# Mutating an antibody Fv against a Chloroflexota DUF4287 protein

The target, a DUF4287 domain-containing protein from Chloroflexota (possibly one domain of it): MSTRSKGPRGFSEETVRGKTGKSSEEWYALLDAWDAPEKGHTATAKYLRDEHDVDSWWAQSVTVRYEYTRGLRQPPSETDG

The starting antibody Fv, heavy (VH) and light (VL): VH: QVQLVQSGAEVKKPGSSVKVSCKASGGTFNNHAISWVRQAPGQGLEWMGWIFFVSGVTNYAQKFQGRVIITADESSNTAYMELNSLKSEDTAVYYCAKGVYEPDPDDPGVYKAAGMIWGQGTMVTVSS VL: DIVLTQTPLSLPVSLGDQASISCRSSQSLLNDDGNNVLHWYLQKPGQSPKLLIYKASNRFSGVPDRFSGSGSGTDFTLKISRVEAEDLGVYFCSQTYQPPPYTFGAGTKLELK

Computed backbone of the complex, before any changes:
């Protein structure tokens, strides 16, 4: 299993599940199945909020972490690549 | 720069199966969707399905549902497409294609999905 | 399924001509993030498709600036300002609107007169 960082800020999986109802891995598989990269950031956050009743702050957090995990968002020092 | 290298041409009989491989060279598939698209001789392109490499989540075109199996092997950095119950109509070049991300000019550090880059293709001929 | 209709199917040109290829979609390709998820590929004989334009108007890295894409919603255009010999081949539009399937236009063959 890869140990690479999943984003600039990590919460425990217990916290993520407690606040959102699912683990990060579960959310990411659901977003993959929905083809979130093609849908975009705004649609992804809205989908989590509206279709899965995720709190707005956590919907944004899950979206941003997903984007880092999938290479759709990178820290400024990696924009050279 | 990532290159997609596919397995060699195959000749198959009707009713058999084919499994085509697609390996990333000079990079990985890990964060990306991999599509399979075919092109019958002299015809257009037909999307068969995709897999998100890291999660293993698949989506198949309805036409191929039940006959196609798309898989990923992280240890070998290889995606596979298996097509079962082959018919003469399945004669085509089969391509793997990797989704790519391009920088968002308005938002540093953000990337957006952009088309696909394609492997060299694998000719599959189904004949009696 | 989303049908993409390309016109013309064959486009004879002389080198140096401007070329224009149309792709019409059976439904809007404008997604909720404000992107038209319509892409253009060139397939030269015996080769795999190569990405030219993504999301209607964005040139992919390494694509010459004589290629430009435009359009929104259902009507899209690829233009080549001055055709060179290396531009000959079949041009496909493609859409990635969700949910799948992804679909392609039938192709436009750019060929010498």
């Amino acid at each position: 299993m890869s140990t690479r960082s999943k984003g600039p800020r990590g919460f425990s999986e217990e916290t993520v599940r407690g606040k959102t109802g699912k683990s990060s891995e579960e959310w990411y598989a659901l977003l993959d199945a929905w083809d979130a990269p093609e849908k975009g950031h705004t649609a992804t956050a809205k989908y989590l909020r509206d279709e899965h009743d995720v709190d707005s702050w956590w919907a944004q957090s899950v979206t941003v972490r997903y984007e880092y995990t999938r290479g759709l968002r990178q820290p400024p020092s990696e924009t050279d690549g | 720069q990532v290159q997609l290298v596919q397995s060699g041409a195959e000749v198959k009989k009707p009713g058999s199966s084919v499994k085509v491989s697609c390996k990333a060279s000079g990079g990985t598939f890990n964060n990306h969707a991999i599509s399979w698209v075919r092109q019958a001789p002299g015809q257009g392109l037909e999307w068969m399905g995709w897999i998100f490499f890291v999660s293993g989540v698949t989506n198949y075109a309805q036409k191929f549902q039940g006959r196609v199996i798309i898989t990923a092997d992280e240890s070998s950095n290889t995606a596979y497409m298996e097509l079962n119950s082959l018919k003469s109509e399945d004669t085509a070049v089969y391509y793997c294609a990797k989704g790519v991300y391009e920088p968002d000019p308005d938002d540093p550090g953000v990337y957006k999905a952009a088309g696909m880059i394609w492997g060299q293709g694998t000719m599959v001929t189904v004949s009696s | 399924d989303i049908v993409l209709t390309q016109t013309p199917l064959s486009l004879p040109v002389s080198l140096g001509d401007q070329a224009s290829i149309s792709c019409r979609s059976s439904q809007s390709l404008l997604n909720d993030d404000g992107n038209n998820v319509l892409h253009w590929y060139l397939q030269k004989p015996g080769q795999s498709p190569k990405l030219l334009i993504y999301k209607a108007s964005n040139r992919f890295s390494g694509v010459p600036d004589r290629f430009s894409g435009s359009g929104s919603g259902t009507d899209f255009t690829l233009k080549i300002s001055r055709v060179e010999a290396e531009d000959l081949g079949v041009y496909f539009c493609s859409q990635t609107y969700q949910p799948p399937p992804y679909t392609f236009g039938a192709g436009t063959k750019l060929e010498l007169k």

Residues are numbered sequentially along each chain, and those not labelled heavy or light belong to the target. All structures and outcomes were computed, and none was confirmed by experiment.

The site had an acidic centre, with Asp32 and Glu38 in helices and Asp35 in a loop between them, near Ala29, Ala33 and Pro37. CDR-H2 lay against the stretch from Ala29 to Pro37, while the light chain reached from Asp35 to Thr42. CDR-H1 touched Arg70, and CDR-H3 met Pro37, Glu38 and the loop bearing Leu72 and Gln74.

Each trial was built on, and compared with, the best design so far, called the working design.

## Trial 1: heavy F52L and heavy A113G

Heavy Phe52 in CDR-H2 rested against Asp32 and Pro37, and heavy Ala113 in CDR-H3 against Glu38. Carrying F52L and A113G, the binder was predicted to interact far more weakly than the working design, and the pair was dropped. The variant could not be placed reliably. Both mutations trimmed a contacting side chain, so lost packing was a plausible cause.

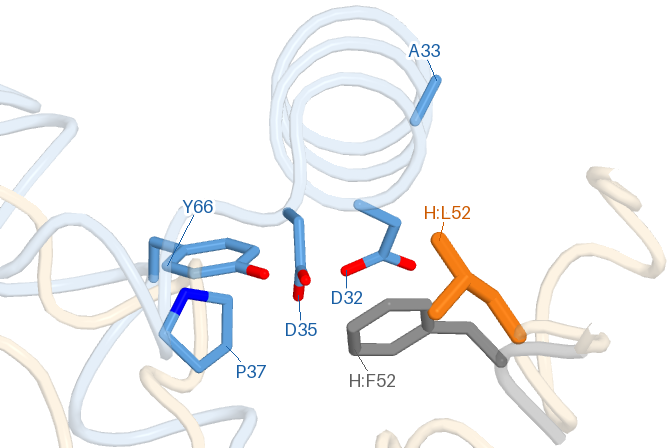
Heavy F52L is overlaid on the earlier pose near Asp32 and Pro37, with the old side chain gray, the new one orange and target residues blue. These views use one predicted model apiece and draw its polar contacts as dashes; the text counts only contacts that most of the models share.

## Trial 2: heavy Y101N and heavy G109I

In CDR-H3, heavy Tyr101 lay against Pro37 and Leu72, and heavy Gly109 shared a backbone hydrogen bond with Gln74. If tested, Y101N with G109I was expected to fall far behind the working design. No dependable pose emerged. Asparagine may have been too small and polar for that greasy surface, or branched isoleucine may have strained the loop.

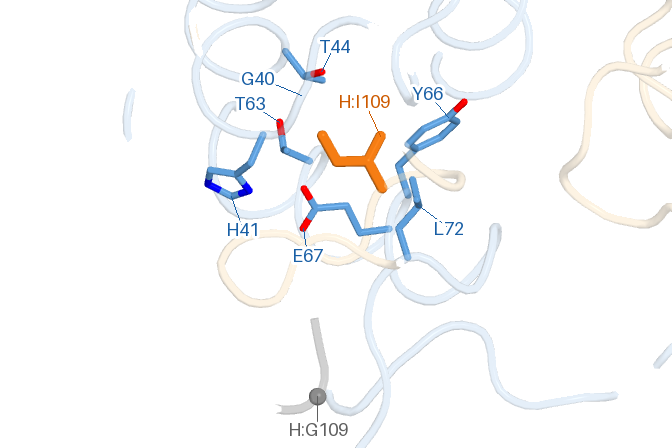
Heavy G109I is superimposed on the earlier pose, with His41, Tyr66 and Leu72 drawn.

## Trial 3: heavy N31Q and heavy Y111L

Heavy Asn31 in CDR-H1 touched Arg70. Heavy Tyr111 in CDR-H3 covered Leu72 and Gln74 and bonded backbone to backbone with Leu72. The affinity of the N31Q and Y111L variant was estimated to be lower than the working design's. Its pose was uncertain, though leucine might have covered the target loop less well than a flat ring.

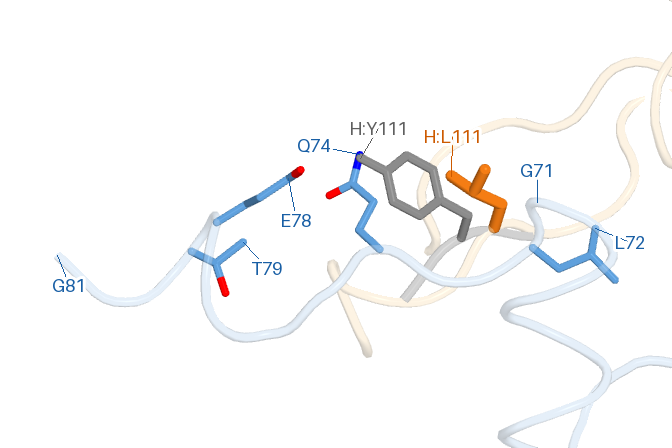
Heavy Y111L is shown with Gly71, Leu72 and Gln74.

## Trial 4: light D33S and light Y102R

Light Asp33 in CDR-L1 touched Gly40 and hydrogen-bonded to the side chain and backbone of Thr42. Light Tyr102 in CDR-L3 hydrogen-bonded to Asp35. D33S with Y102R gave a predicted binder about as tight as the working design, which was retained.

Light Ser33 bonded to the Lys39 backbone instead, light Arg102 formed a salt bridge with Asp35, and heavy Trp50 lost contact with Ala33. The new charge pair may have offset the lost contacts.

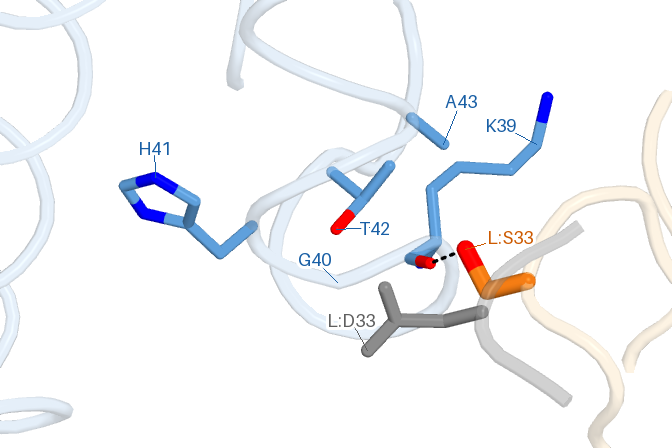
Light D33S is shown beside Lys39, Gly40 and Thr42.

## Trial 5: heavy F52Y and heavy S55P

In CDR-H2, heavy Phe52 met Asp32 and Pro37, while heavy Ser55 hydrogen-bonded to Asp32. With F52Y and S55P, predicted binding suffered, and neither was kept. The new contacts could not be read with confidence. Proline has no hydroxyl to offer Asp32 and restricts the backbone, which made it a reasonable suspect.

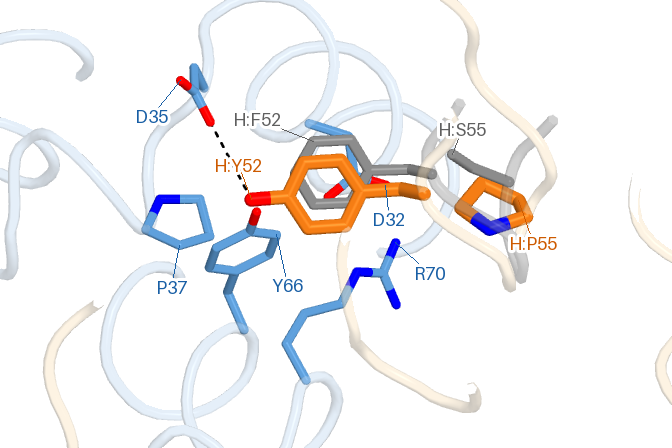
Heavy F52Y and S55P are shown with Asp32, Asp35 and Pro37.

## Trial 6: heavy F52L and heavy S55L

Heavy Phe52 and heavy Ser55, both in contact with Asp32, were each changed to leucine. With these mutations applied, computed binding fell sharply below that of the working design. No trustworthy pose was found. Replacing a ring and a hydroxyl with aliphatic groups probably left the Asp32 carboxylate in poor surroundings.

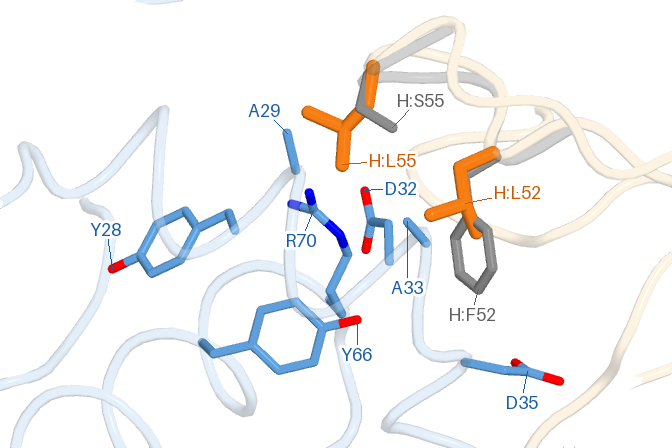
Heavy F52L and S55L are overlaid on the earlier pose near Ala29, Asp32 and Asp35.

## Trial 7: heavy N30S and heavy F52Y

Heavy Asn30 in CDR-H1 had no consistent target contact, and heavy Phe52 leaned on Asp32 and Pro37. Carrying N30S and F52Y, the binder roughly matched the working design in predicted strength and did not replace it.

Heavy Ser30 also made no lasting contact. Heavy Tyr52 kept the ring contacts and added packing and a hydrogen bond at Asp35, while light Asp33 lost its bond to the Thr42 backbone. Gain and loss may have cancelled.

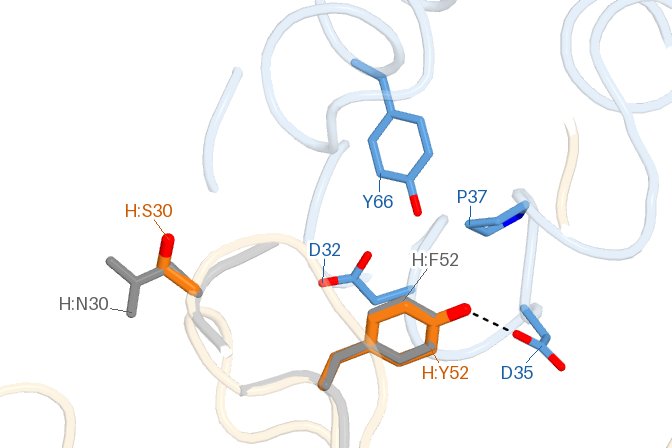
Heavy F52Y and N30S are shown with Asp32, Asp35 and Pro37.

## Trial 8: heavy F52Y and light P99G

Heavy Phe52 sat against Asp32 and Pro37, whereas light Pro99 in CDR-L3 made no regular contact. If tested, F52Y with P99G was expected to come out ahead, and this variant became the working design.

Heavy Tyr52 again hydrogen-bonded to Asp35. Light Gly99 only grazed Asp35, Glu38 and Lys39, but its neighbour, light Gln98, gave up Asp35 and gained a backbone hydrogen bond to Lys39. Light Asp32 reached Thr42, light Asp33 bonded to the His41 backbone, and light Asn31 lost its bond to Glu38. Since F52Y had brought no gain in its other pairings, a more flexible CDR-L3 may have helped by letting the light chain resettle.

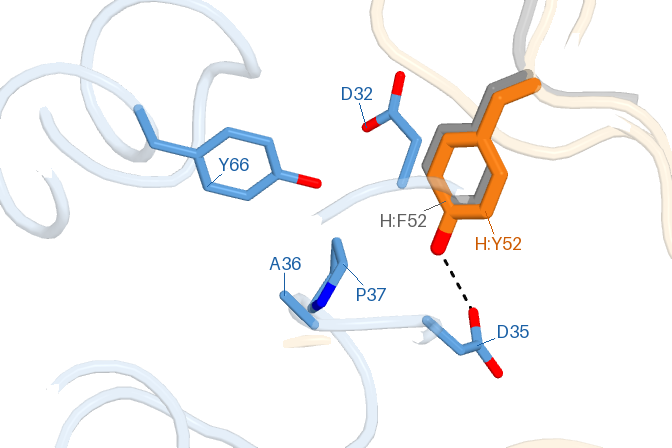
Heavy F52Y is shown next to Asp32, Asp35 and Pro37.

## Trial 9: heavy N31R and heavy Y52F

Heavy Asn31 touched Arg70, and heavy Tyr52 contacted Asp32, Asp35 and Pro37. Estimated affinity with N31R and Y52F was lower than that of the working design, which stood.

Heavy Arg31 still met Arg70, bringing like charges together, and heavy Phe52 kept Asp32 and Pro37 but lost Asp35. Either repulsion or the missing hydroxyl could have been responsible.

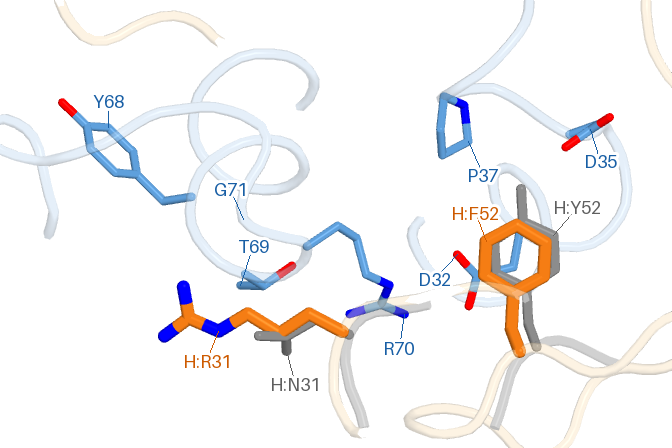
Heavy Y52F and N31R are shown with Asp32, Asp35, Pro37 and Arg70.

## Trial 10: heavy S55A and heavy V110G

Heavy Ser55 now touched Ala29 as well as bonding to Asp32, and heavy Val110 in CDR-H3 just brushed Leu72 and Arg73. S55A with V110G produced a looser binder in the prediction and was set aside.

Heavy Ala55 only skimmed Asp32 and Arg70, and heavy Gly110 remained marginal. Heavy Tyr101 lost a contact with Gly71, and light Asp32 and Asp33 lost packing on Thr42 and Gly40, respectively. The missing bond to Asp32 was a likely cost, though a floppier CDR-H3 could have contributed.

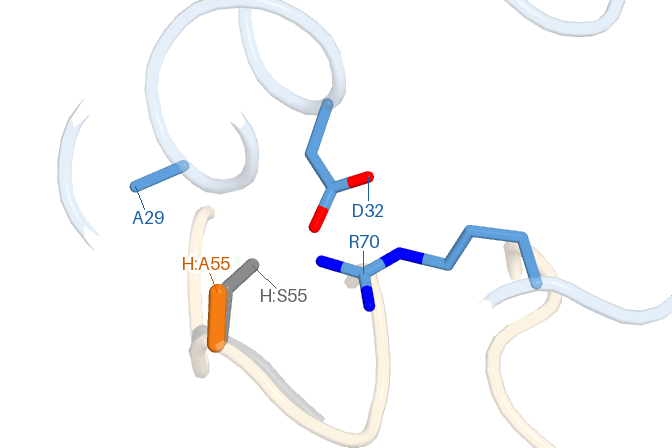
Heavy S55A is shown with Ala29, Asp32 and Arg70.

## Trial 11: heavy N31R and heavy Y52H

Heavy Asn31, beside Arg70, became arginine, and heavy Tyr52, bonded to Asp35, became histidine. Modelled binding suffered, so the working design stayed.

Heavy Arg31 again touched Arg70. Heavy His52 kept Asp32 and Pro37 and bonded to the Asp32 backbone, but seemed too short to reach Asp35. Heavy Tyr101 also lost Gly71. As in trial 9, the effect of N31R could not be separated from that of losing Asp35.

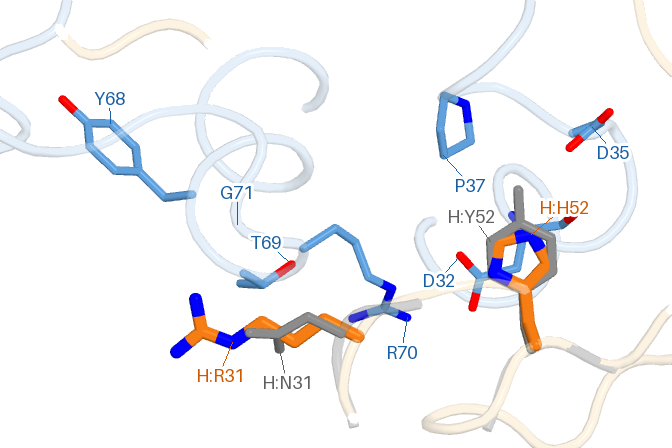
Heavy Y52H and N31R are shown with Asp32, Asp35, Pro37 and Arg70.

## Trial 12: heavy N31T and heavy Y52R

Heavy Asn31 lay by Arg70, and heavy Tyr52 spanned Asp32, Asp35 and Pro37. With N31T and Y52R applied, binding was predicted to be reduced, and both were discarded.

Heavy Thr31 kept the Arg70 contact, while heavy Arg52 met Asp32 and Pro37 and formed a salt bridge with Asp35. These contacts did not explain the decline. A flexible arginine may have fitted less snugly than a rigid ring.

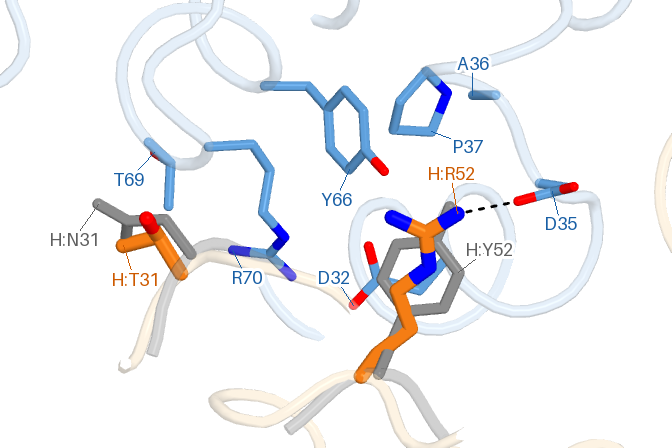
Heavy Y52R and N31T are shown with Asp32, Asp35, Pro37 and Arg70.

## Trial 13: heavy G99R and heavy K112S

In CDR-H3, heavy Gly99 had no persistent contact, and heavy Lys112 lightly brushed Leu72. Carrying G99R and K112S, the binder formed a far stronger predicted interaction and became the working design.

Heavy Arg99 made salt bridges with Asp35 and Glu38 and lay against Pro37 and Glu38. Heavy Ser112 stayed peripheral, and heavy Tyr52 lost its packing on Asp35 but kept the hydrogen bond. Arginine appeared to fill unused space with the charge the acidic centre needed, although a contribution from K112S could not be excluded.

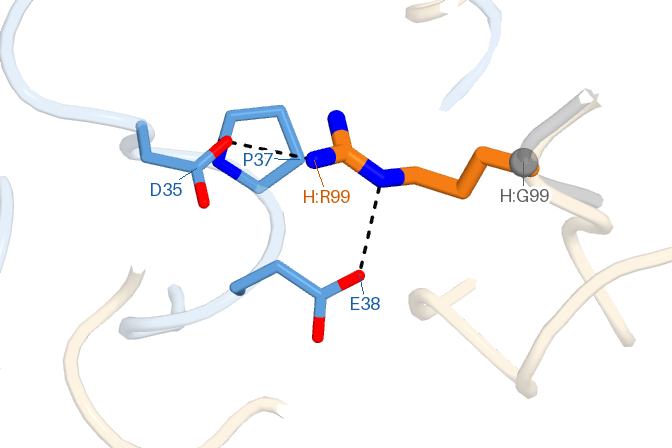
Heavy G99R is shown with Asp35, Pro37 and Glu38.

## Trial 14: heavy V57T and light Y102F

Heavy Val57 in CDR-H2 nestled against Ala29, Asp32 and Ala33, and light Tyr102 hydrogen-bonded to Asp35. If tested, V57T with Y102F was expected to trail the working design by a wide margin, so it went no further.

Heavy Thr57 lost Ala29, and light Phe102 only grazed Asp35 and Glu38. Heavy Arg99 lost Pro37, and heavy Tyr101 lost Gly71. The pair added a hydroxyl beside small nonpolar residues and removed one from a carboxylate, and both moves were probably unfavourable.

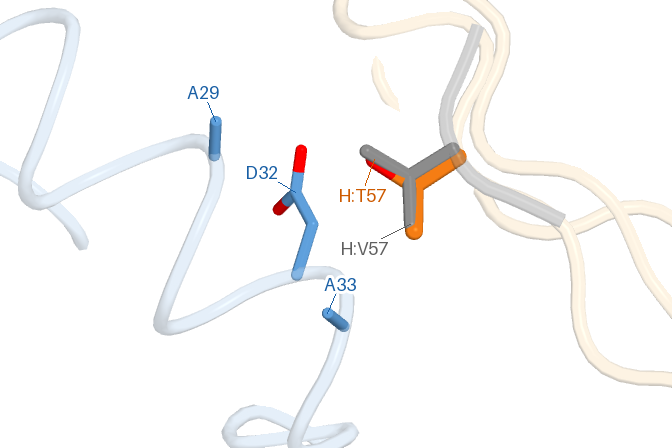
Heavy V57T is shown against Ala29, Asp32 and Ala33.

## Trial 15: heavy Y101R and heavy Y111R

Heavy Tyr101 touched Pro37, Gly71 and Leu72, while heavy Tyr111 covered Leu72 and Gln74. The affinity of the double arginine variant was estimated to be far below that of the working design, which was kept.

Heavy Arg101 bonded to the Arg70 backbone and held Gly71 and Leu72 but lost Pro37. Heavy Arg111 preserved the tyrosine's contacts. Positive charge probably suited this patch poorly, as it is nonpolar around Leu72 and flanked by Arg70 and Arg73.

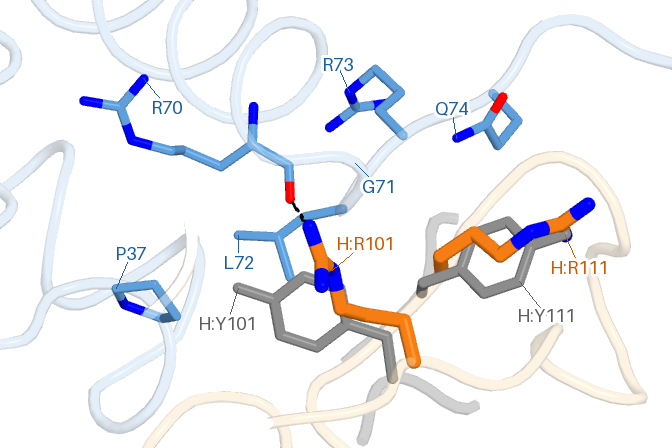
Heavy Y101R and Y111R are shown with Pro37, Arg70, Leu72 and Gln74.

## Trial 16: heavy Y52R and heavy Y101D

Heavy Tyr52 and heavy Tyr101 both touched Pro37, the former also bonding to Asp35 and the latter reaching Gly71 and Leu72. Y52R with Y101D gave a much looser predicted binder and was not adopted. Its pose could not be determined reliably. Swapping both rings around Pro37 for charged groups likely undid the packing there.

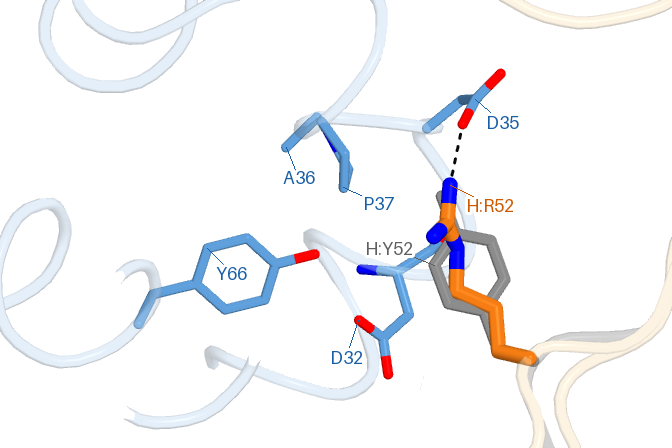
Heavy Y52R is shown near Asp32, Asp35 and Pro37.

## Trial 17: heavy G109M and light P100G

Heavy Gly109 bonded to the Gln74 backbone, and light Pro100 in CDR-L3 pressed against Asp35. With G109M and P100G, computed binding suffered badly, leaving the working design unchanged.

Heavy Met109 kept the backbone bond and reached Pro76, but light Gly100 had no stable contact. Heavy Ala113 gained Glu38, light Asp32 gained Ala43, and light Asp33 gained packing on Thr42. However, heavy Arg99 lost its packing on Pro37 and Glu38, and heavy Trp50 lost Ala33. The scattered gains apparently could not repay a loosened centre.

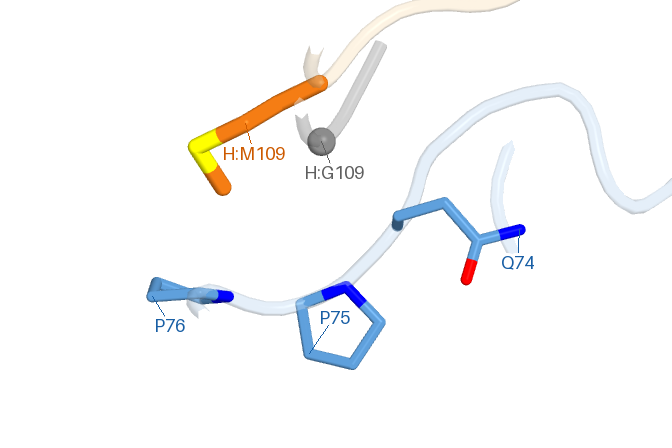
Heavy G109M is shown with Gln74, Pro75 and Pro76.

## Trial 18: heavy S55V and heavy Y111F

Heavy Ser55 hydrogen-bonded to Asp32, and heavy Tyr111 lay along Leu72 and Gln74. With S55V and Y111F applied, binding was predicted to be greatly reduced, and the working design remained.

Heavy Phe111 kept the tyrosine's contacts, whereas heavy Val55 touched Asp32 without bonding. Heavy Ala113 gained Glu38 and light Asp32 formed a salt bridge with Lys46, but heavy Arg99 lost Pro37 and heavy Tyr101 lost Gly71. The serine hydroxyl seemed the likelier loss, since every variant lacking it had fared worse, though always with a second mutation.

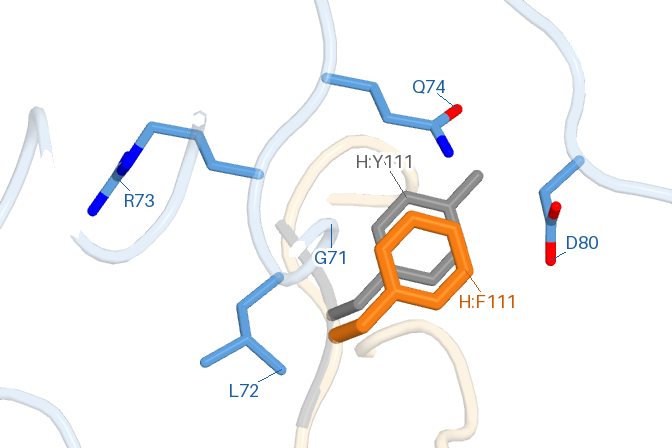
Heavy Y111F is shown with Gly71, Leu72, Arg73 and Gln74.

## The final design

The best design came from trial 13 and carried heavy F52Y, G99R and K112S with light P99G. It was predicted to bind far better than the start, with moderate confidence in the modelled interface.

Its sequences: VH: QVQLVQSGAEVKKPGSSVKVSCKASGGTFNNHAISWVRQAPGQGLEWMGWIYFVSGVTNYAQKFQGRVIITADESSNTAYMELNSLKSEDTAVYYCAKRVYEPDPDDPGVYSAAGMIWGQGTMVTVSS VL: DIVLTQTPLSLPVSLGDQASISCRSSQSLLNDDGNNVLHWYLQKPGQSPKLLIYKASNRFSGVPDRFSGSGSGTDFTLKISRVEAEDLGVYFCSQTYQGPPYTFGAGTKLELK

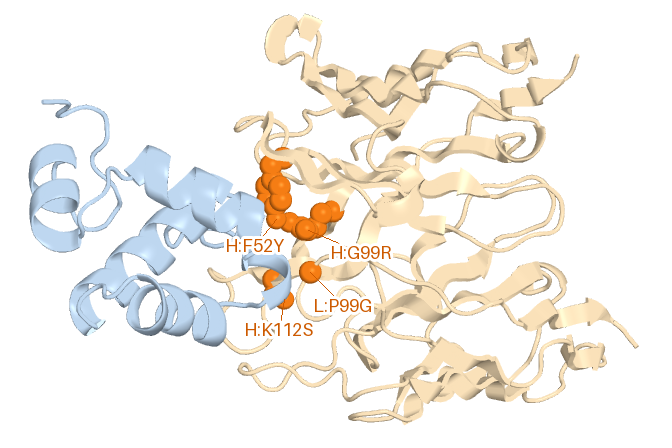
The final complex is shown with the target pale blue, the binder pale orange and the side chains that differ from the start as orange spheres.

## What this target wants from a binder

Because mutations came in pairs, preferences at single positions remained inferences. The predictions favoured meeting the acidic centre with a positive charge and hydrogen-bond donors: arginine at heavy 99 for Asp35 and Glu38, tyrosines at heavy 52 and light 102 for Asp35, and serine at heavy 55 for Asp32. Arginine at light 102 appeared tolerable.

Around that centre they favoured close packing, with heavy Val57 on Ala29 and Ala33, light Pro100 on Asp35, and aromatic rings at heavy 101 and 111 around Pro37 and Leu72. The best design also kept heavy Gly109 against the Gln74 backbone and light Asp33 at Thr42, with a flexible glycine at light 99.

The predictions disfavoured removing the donors to Asp32 or Asp35, trading contacting rings for smaller or charged side chains, and placing arginine near Arg70. Added charge looked most useful where it filled an empty position facing the acids and left the existing packing largely intact.